# Fitting a nanobody to a PqqD family protein

A surface that mixes hydrocarbon, charge and exposed backbone poses a chemical problem: a binder must cover the nonpolar parts while replacing the hydrogen bonds that polar groups lose when water is displaced. The site considered here, on a PqqD family protein, presented this mixture across helices, a short strand and connecting loops.

Target sequence: MKIKKGFILKSVSDKFIVVPVGEEAVNFNGLMTLNKSGKLLFEALQQESTIESLTELVMEKYEIDQRTAKLDVESFVKKLKDKQIIE

Starting nanobody: QVQLVESGGGSVQAGGSLRLSCAASGTTLSDYATGWFRQAPGKEREGVAALNTGGGTTYYADSVKGRFTVSLDNAKNTVYLQMNSLKPEDTALYYCAAVEFPVMLGIRADEFNYWGQGTQVTVSA

Predicted starting complex, target first:
């Protein structure tokens, strides 16, 4: 799974905003704002990724157990899929 | 626009209980992760409890484990903090916070995008 072409991340103040560009700008409505952990995962998803690789990344960055990290990653990926941001 | 309004603060004797409420408008809280933070005079703001999206995984600071419970009422679009066995050390201004796309990695203030104004809790000896 990977971020579709047409979505970039912009840093504004202390927030991270997903910005649709090109053809996605015509069809994507509303703003999507990420926290710092969401930014980390979004940037990793610029390359082909798995739930397992993203979970390992989160565990390297934060002091949390594998089950908690996996649940958080799955929830984030589900939200991206629901908004049709990943392929 | 997401707005969070805390209520339920007040004064109570040690050993007592209070229930804080955080009512949201402009969104549906079941799509958000929520957290409770507190700040006592002269101290840094600290995380108290958090609830991941959909009321799934909960997180608690060690100082409140077994005494505080966070929960979500979807019908009322409200998050609660039940505080039992209160101690004078629990005296603080309590804040509700929320984030739409959570990677909830503990109770970290810098992971939350929206904040309420706070409700005061005072516990007398």
């Amino acid at each position: 799974m990977k971020i579709k072409k047409g979505f970039i991340l912009k840093s504004v103040s202390d927030k991270f905003i997903v910005v649709p560009v090109g053809e996605e700008a015509v069809n994507f409505n509303g703003l999507m704002t990420l926290n710092k952990s969401g930014k980390l995962l979004f940037e990793a998803l610029q390359q082909e990724s798995t739930i397992e690789s993203l979970t390992e990344l989160v565990m390297e960055k934060y002091e949390i157990d594998q089950r908690t990290a996996k649940l958080d990653v799955e929830s984030f990926v589900k939200k991206l899929k629901d908004k049709q941001i990943i392929e | 626009q997401v707005q969070l309004v805390e209520s339920g603060g007040g004064s109570v004797q040690a050993g007592g209980s209070l229930r804080l409420s955080c009512a949201a408008s402009g969104t549906t809280l079941s799509d958000y992760a929520t957290g409770w933070f507190r700040q006592a005079p002269g101290k840094e703001r600290e995380g108290v409890a958090a609830l991941n999206t959909g009321g799934g995984t909960t997180y608690y600071a060690d100082s409140v484990k077994g005494r505080f419970t966070v929960s979500l009422d979807n019908a009322k679009n409200t998050v609660y903090l039940q505080m039992n066995s209160l101690k004078p050390e629990d005296t603080a201004l309590y804040y509700c916070a929320a984030v739409e796309f959570p990677v909830m990695l503990g109770i970290r203030a810098d992971e939350f995008n929206y904040w309420g104004q706070g409700t005061q809790v005072t516990v007398s000896a």

All structures and outcomes were computed, with binding judged from scores of predicted complexes and never measured. Numbering runs sequentially along each chain, without an antibody scheme. Each trial was built on, and compared with, the best design so far, called the current lead.

## The CDR3 tip and the surface around target K79

In the starting model, the nanobody's third binding loop, CDR3, supplied most contacts. Its F101, V103 and L105 lay against largely nonpolar target side chains, while its D110 and E111 met the target's N35 to S37 segment.

Trial 1 combined V to L at position 103 with M to G at position 104 and was level with the start by the score. Binder V103 had rested against target S37, L41 and F76, while binder M104 only grazed target D72. The mutations enlarged one side chain and removed its neighbor, but the variant could not be placed reliably, so its contacts were unknown.

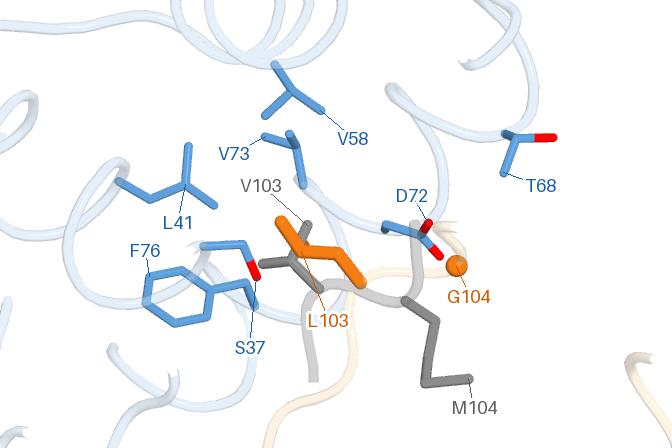
V to L at position 103 and M to G at position 104, with old side chains in gray, new ones in orange, and target residues including S37, L41, D72 and F76 in blue. These views use one predicted model apiece and draw its polar contacts as dashes; the text follows the consensus of the predictions, so the two can differ.

Trial 2, D to F at position 31 in CDR1 and F to N at position 101, left predicted stability about the same. Binder F31 lost the backbone hydrogen bond to target K79. Binder N101 kept contact with target M32, gave up target L34, K79 and K83, and bonded to the backbone of target T33. New polar contacts may have offset the lost aromatic packing, although contacts also changed elsewhere.

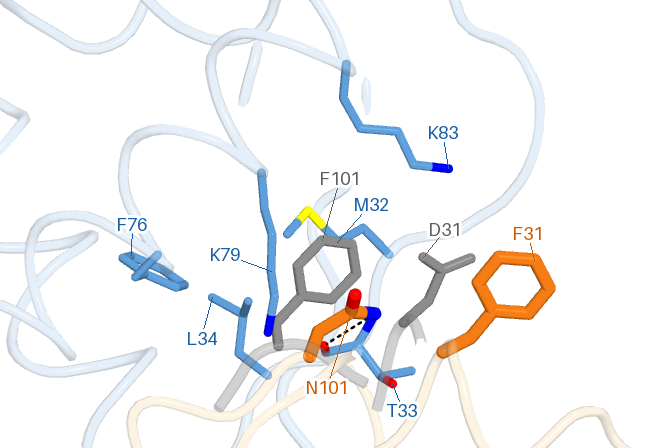
F to N at position 101 and D to F at position 31, with target M32, T33, L34 and K79.

In trial 3, D to S at position 31 made no appreciable difference to the score. The serine merely brushed target K79, suggesting that neither the original charge nor the backbone hydrogen bond contributed much in this pose.

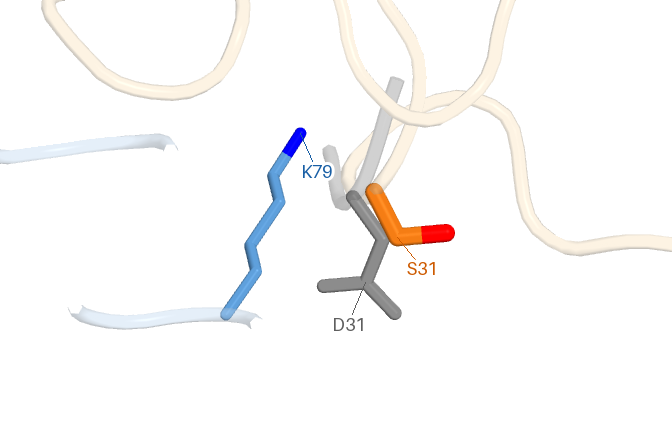
D to S at position 31, beside target K79.

Trial 4, L to P at position 105, was also neutral by the score. The leucine had covered target V58, Y62 and I64. Proline is shorter and restricts the backbone, but the model was too uncertain to show how it was accommodated.

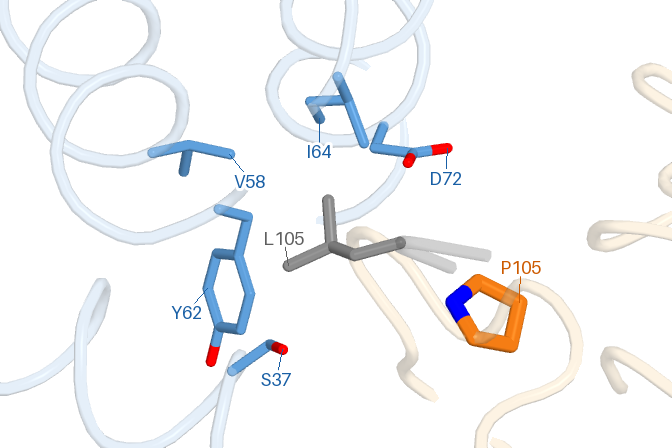
L to P at position 105, overlaid on the lead's pose near target V58, Y62 and I64.

Trial 5 paired D to Q at position 31 with V to N at position 103, and predicted stability hardly moved. An amide replaced the hydrocarbon that had faced target L41 and F76, ordinarily a costly exchange. Without a dependable pose, this tolerance went unexplained.

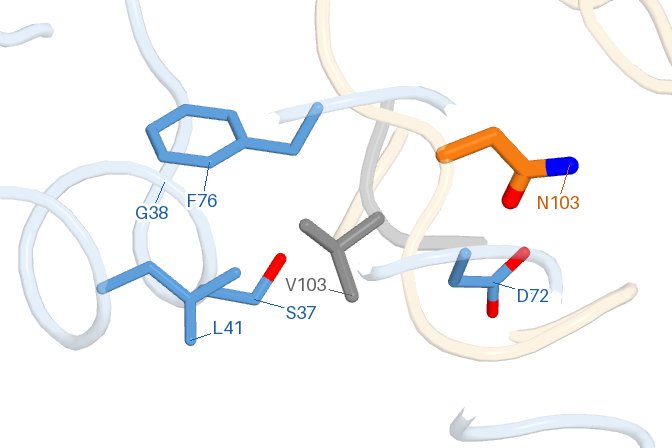
V to N at position 103, with target S37, L41 and F76.

Trial 6, T to D at position 53 in CDR2 and M to F at position 104, was comparable to the lead by the score. Binder D53 replaced packing against target K79 with a salt bridge, and binder F104 reached target I64. Charged groups must shed water to pair, which may partly explain why plausible new contacts brought no net gain.

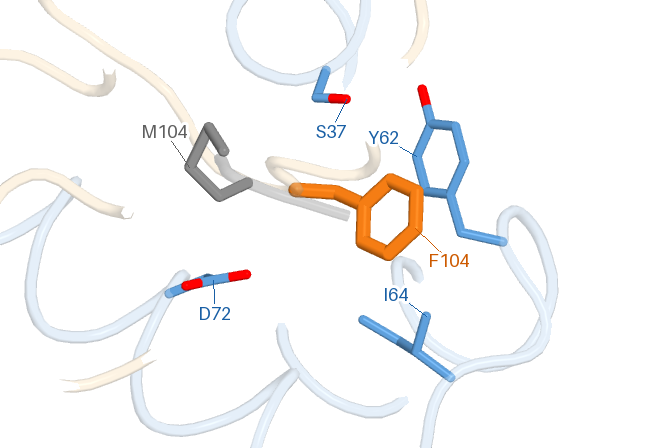
M to F at position 104, with target Y62, I64 and D72.

Trial 7 joined V to L at position 103 with L to W at position 105 and was inferior by the score. Both original residues had touched nonpolar target surface. Tryptophan may have been too bulky beside target Y62 and I64, but it was not tested alone and the new pose was unresolved.

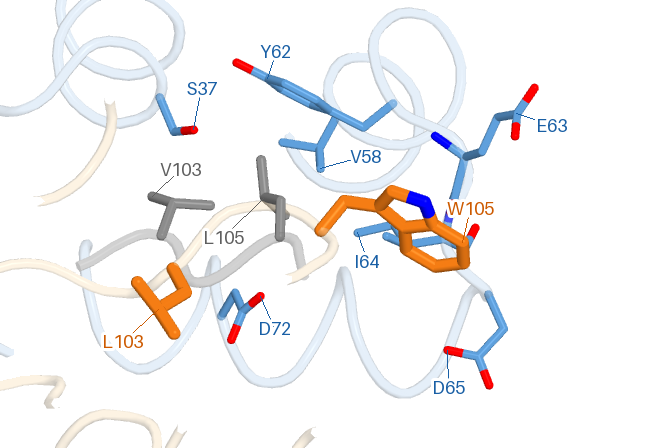
V to L at position 103 and L to W at position 105, overlaid on the lead's pose near target S37, V58, Y62 and I64.

In trial 8, F to H at position 101 was predicted to destabilize the complex. The phenyl ring had lain against target M32, L34, K79 and K83, and the more polar histidine had no reliable placement. Polarity alone seemed an insufficient explanation, since asparagine had been tolerated in the paired mutation of trial 2. The starting design remained the current lead.

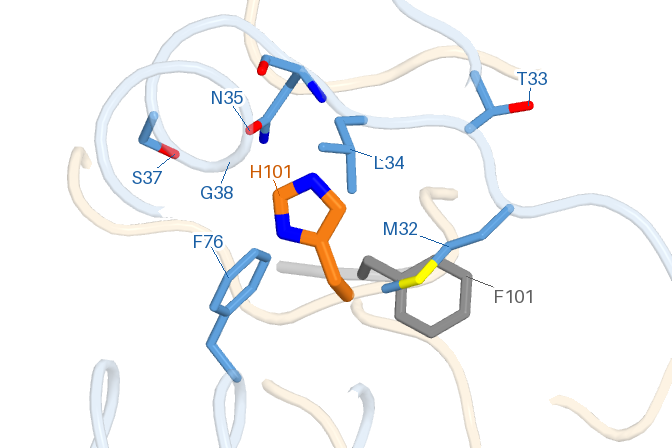
F to H at position 101, with target M32, L34 and F76.

## CDR3 beside target N35 and K36

Trial 9, V to A at position 99, was far superior by the score and became the current lead. Valine had pressed against target N35, whereas alanine scarcely reached it, and the nanobody shifted. The backbones of binder F101 and P102 gained hydrogen bonds to target N35, and binder E100 formed a salt bridge with target K83.

Packing was lost between binder Y59 and target T68, binder F101 and target K83, and binder V103 and target S37. The likely lesson was that the branched valine had obstructed a better arrangement, and that trimming it let the loop backbone reach the target's amide.

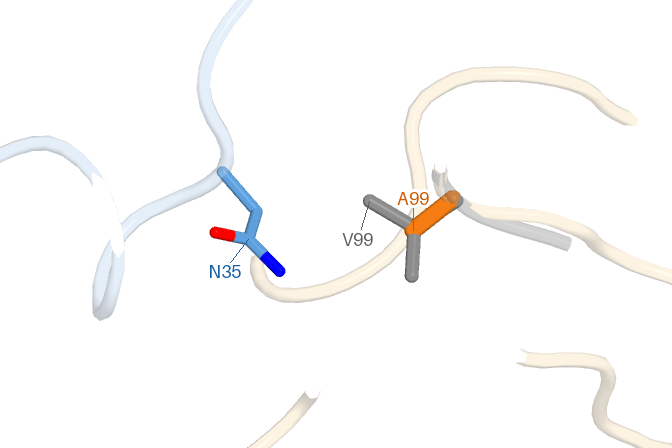
V to A at position 99, beside target N35.

Trial 10, V to Q at position 103, was predicted to destabilize the complex greatly. In the shifted pose, the valine only skimmed target N35 and D72, so its contacts did not explain the loss. A longer polar side chain may have disturbed the loop, but no trustworthy pose was available to confirm this.

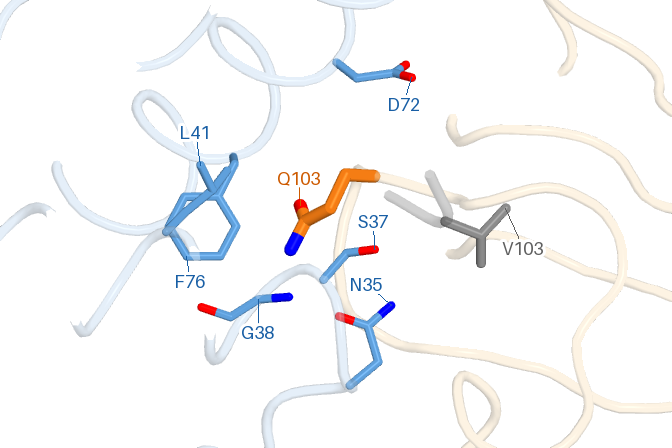
V to Q at position 103, overlaid on the lead's pose near target N35, S37 and D72.

Trial 11 combined V to L at position 103 with D to E at position 110 and was superior by the score, so both mutations were carried forward. Leucine touched the target as lightly as valine had. Binder E110 retained the packing and backbone hydrogen bond with target K36, though not the salt bridge. Meanwhile, the backbone of binder P102 gained a bond to target S37, and binder R108 no longer sat near the like charge of target K36. These indirect changes may have supplied the benefit, which could not be assigned to either mutation.

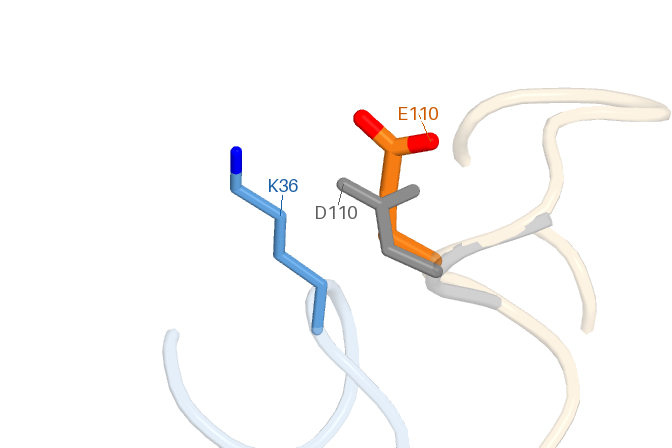
D to E at position 110, beside target K36.

Trial 12, L to F at position 105 and E to N at position 111, was far inferior by the score. Binder L105 had contacted target K36 and Y62, while binder E111 had hydrogen bonded along target N35, K36 and S37. A carboxylate suits the exposed backbone NH groups at the start of a helix, and a shorter, neutral asparagine might have failed there. The variant's pose was uncertain, however, and the phenylalanine could also have contributed.

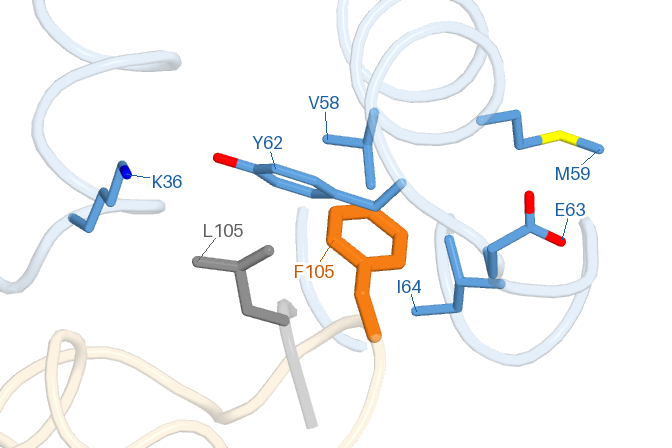
L to F at position 105, overlaid on the lead's pose near target K36 and Y62.

In trial 13, F to R at position 101 and N to Q at position 113 were predicted to destabilize the complex severely. Binder F101 had nestled against target M32, L34, F76 and K79, and binder N113 had bonded to the backbone of target L34. Placing a positive charge among nonpolar groups and a lysine, or lengthening the amide side chain, could each have hurt. No reliable structure separated these possibilities.

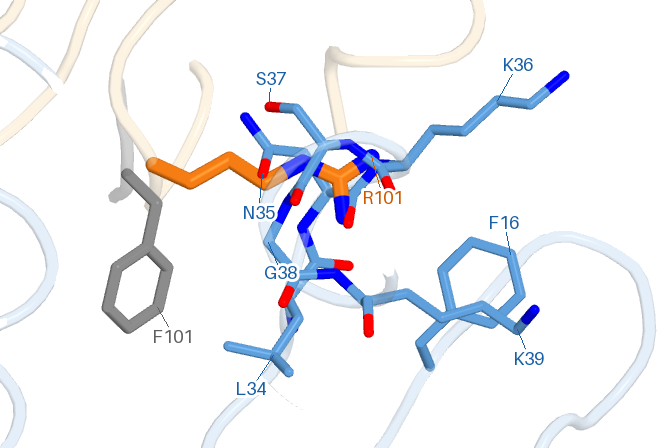
F to R at position 101, overlaid on the lead's pose near target L34, N35 and K36.

Trial 14, L to G at position 105 and R to M at position 108, was predicted to stabilize the complex and became the current lead. Glycine surrendered the packing against target K36 and barely reached target Y62, and binder E111 lost its bond to the backbone of target K36. Neither residue at position 108 held a steady contact. The contacts therefore did not explain the gain, although greater loop freedom or less positive charge near a lysine-bearing site might have helped.

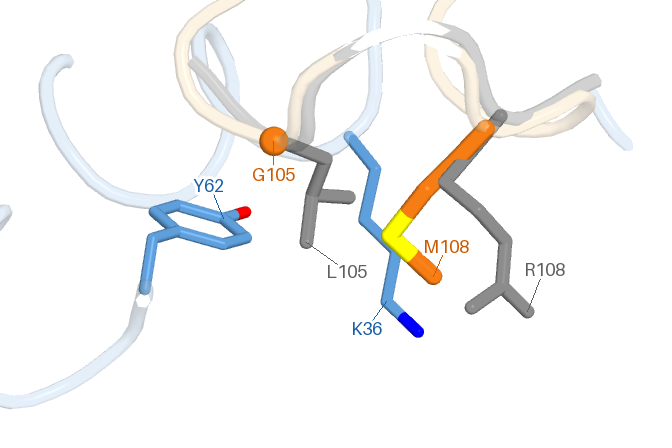
L to G at position 105 and R to M at position 108, with target K36 and Y62.

## The strand edge and the helical face

Trial 15, N to L at position 113, proved far inferior by the score. Leucine still lay against target T33 but could not reproduce the hydrogen bond to the backbone of target L34. Binder E110 also lost its backbone bond to target K36, while binder E111 gained a bond to target N35. Because asparagine and leucine are similar in shape, the result pointed to the importance of the amide.

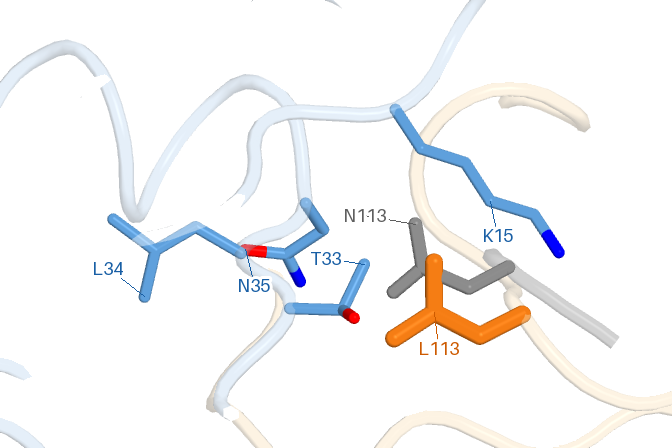
N to L at position 113, with target T33, L34 and N35.

In trial 16, P to Q at position 102 was predicted to destabilize the complex strongly. Proline had fitted against target D72, S75 and F76 while its backbone bonded to target N35 and S37. Glutamine exchanged all this for a hydrogen bond to target S75, and binder F101, E110 and N113 lost hydrogen bonds too. The spread of the damage suggested that the rigid ring had organized the loop.

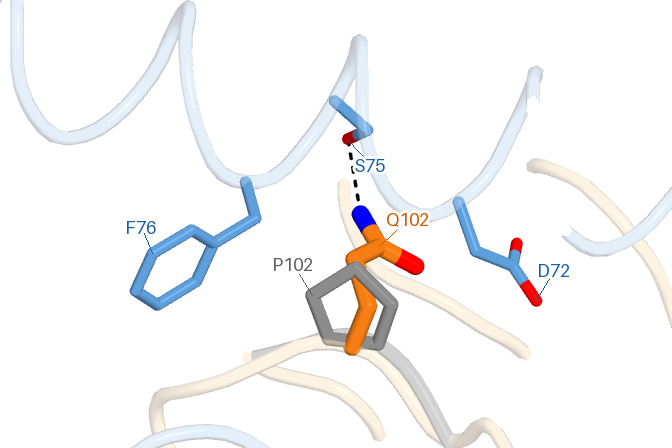
P to Q at position 102, with target D72, S75 and F76.

Trial 17 paired E to N at position 100 with F to W at position 101 and was far inferior by the score. The backbone of binder E100 had bonded to target K79, and binder F101 had sat between the target's strand and helix. Tryptophan might have overfilled that space, but the pose was unresolved and the lost negative charge could also have mattered.

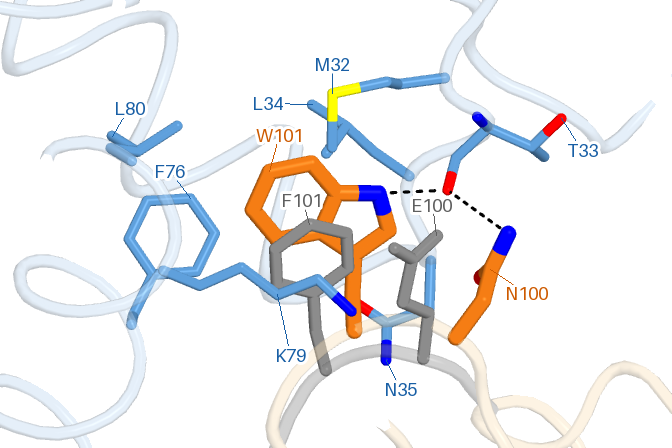
F to W at position 101 and E to N at position 100, with target M32, L34, F76 and K79.

Trial 18, M to L at position 104, brought a large predicted destabilization. This methionine, peripheral at the start, by now lay among target S37, L41, V58, Y62, D72 and F76. Leucine kept most of those neighbors but missed target F76, and binder P102 lost its packing against target D72. The longer, unbranched methionine probably reached where leucine could not. The tolerance seen in trials 1 and 6 had belonged to an earlier pose.

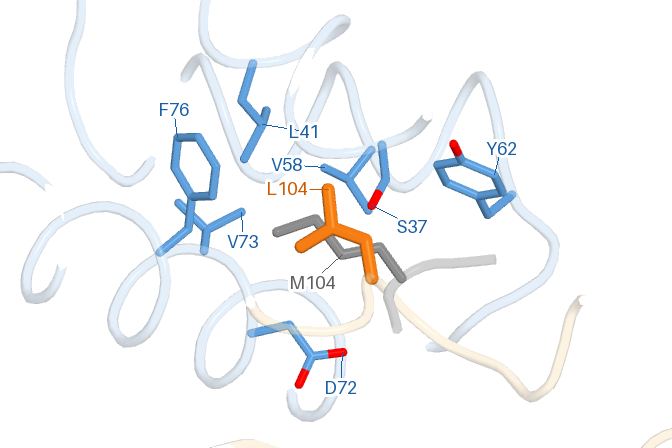
M to L at position 104, with target L41, V58, Y62, D72 and F76.

Trial 19, T to D at position 53 and Y to T at position 114, was far inferior by the score. Binder T53 had leaned on target K79, but the aspartate only grazed target S75, without the salt bridge of trial 6. Binder T114 lost the tyrosine's faint contact with target T33, and the bonds from binder E110 and N113 to the target backbone disappeared. Either mutation could have unsettled the interface.

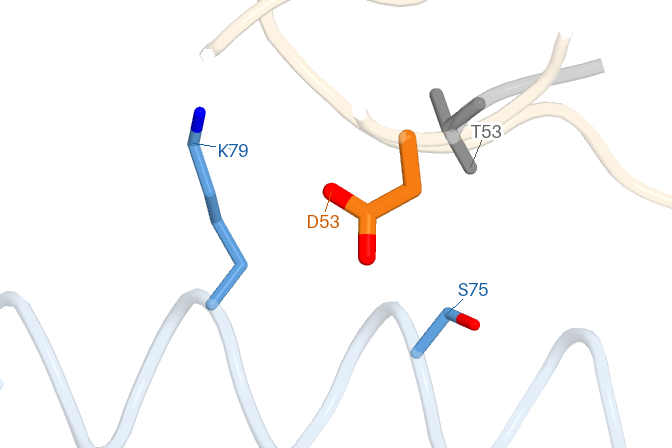
T to D at position 53, with target S75 and K79.

## The assembled interface

The best design came from trial 14 and was far superior to the start by the score, with a confidently predicted interface. It carried V to A at position 99, V to L at position 103, L to G at position 105, R to M at position 108 and D to E at position 110.

Final nanobody: QVQLVESGGGSVQAGGSLRLSCAASGTTLSDYATGWFRQAPGKEREGVAALNTGGGTTYYADSVKGRFTVSLDNAKNTVYLQMNSLKPEDTALYYCAAAEFPLMGGIMAEEFNYWGQGTQVTVSA

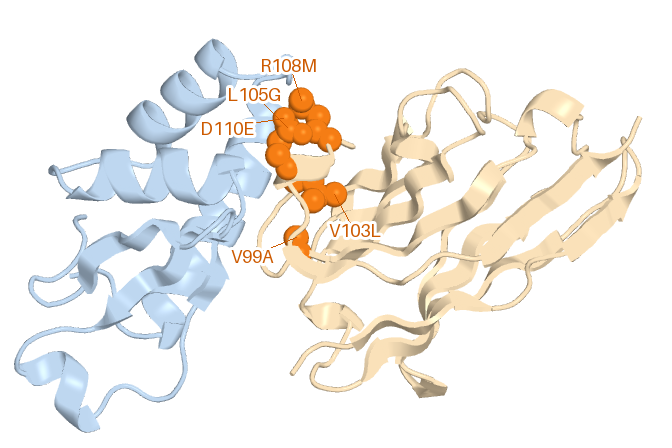
The final complex, with the target in pale blue, the nanobody in pale orange and the side chains that differ from the start as orange spheres.

## What this target wants from a binder

The predictions favored a CDR3 whose backbone could approach target N35 and S37, with a small alanine at binder position 99 and a proline at 102. Nonpolar packing rested on binder F101, between the target's strand and helix, and on the flexible binder M104, which reached target F76. The polar anchors were binder E111 at target N35 and S37, the backbone of binder E110 at target K36, and the amide of binder N113 at target L34. Binder D31, N52, T53 and E100 added contacts with target D72 or K79.

Binder L103 with E110, and G105 with M108, were favored only as tested, in pairs. Once the pose had shifted, the predictions disfavored glutamine at binder position 102 or 103 and leucine at 104 or 113. Arginine or tryptophan at 101 and asparagine at 111 were also suspect, though each came with another mutation. Overall, the models favored a close backbone fit and well-matched side chains over added bulk or extra salt bridges.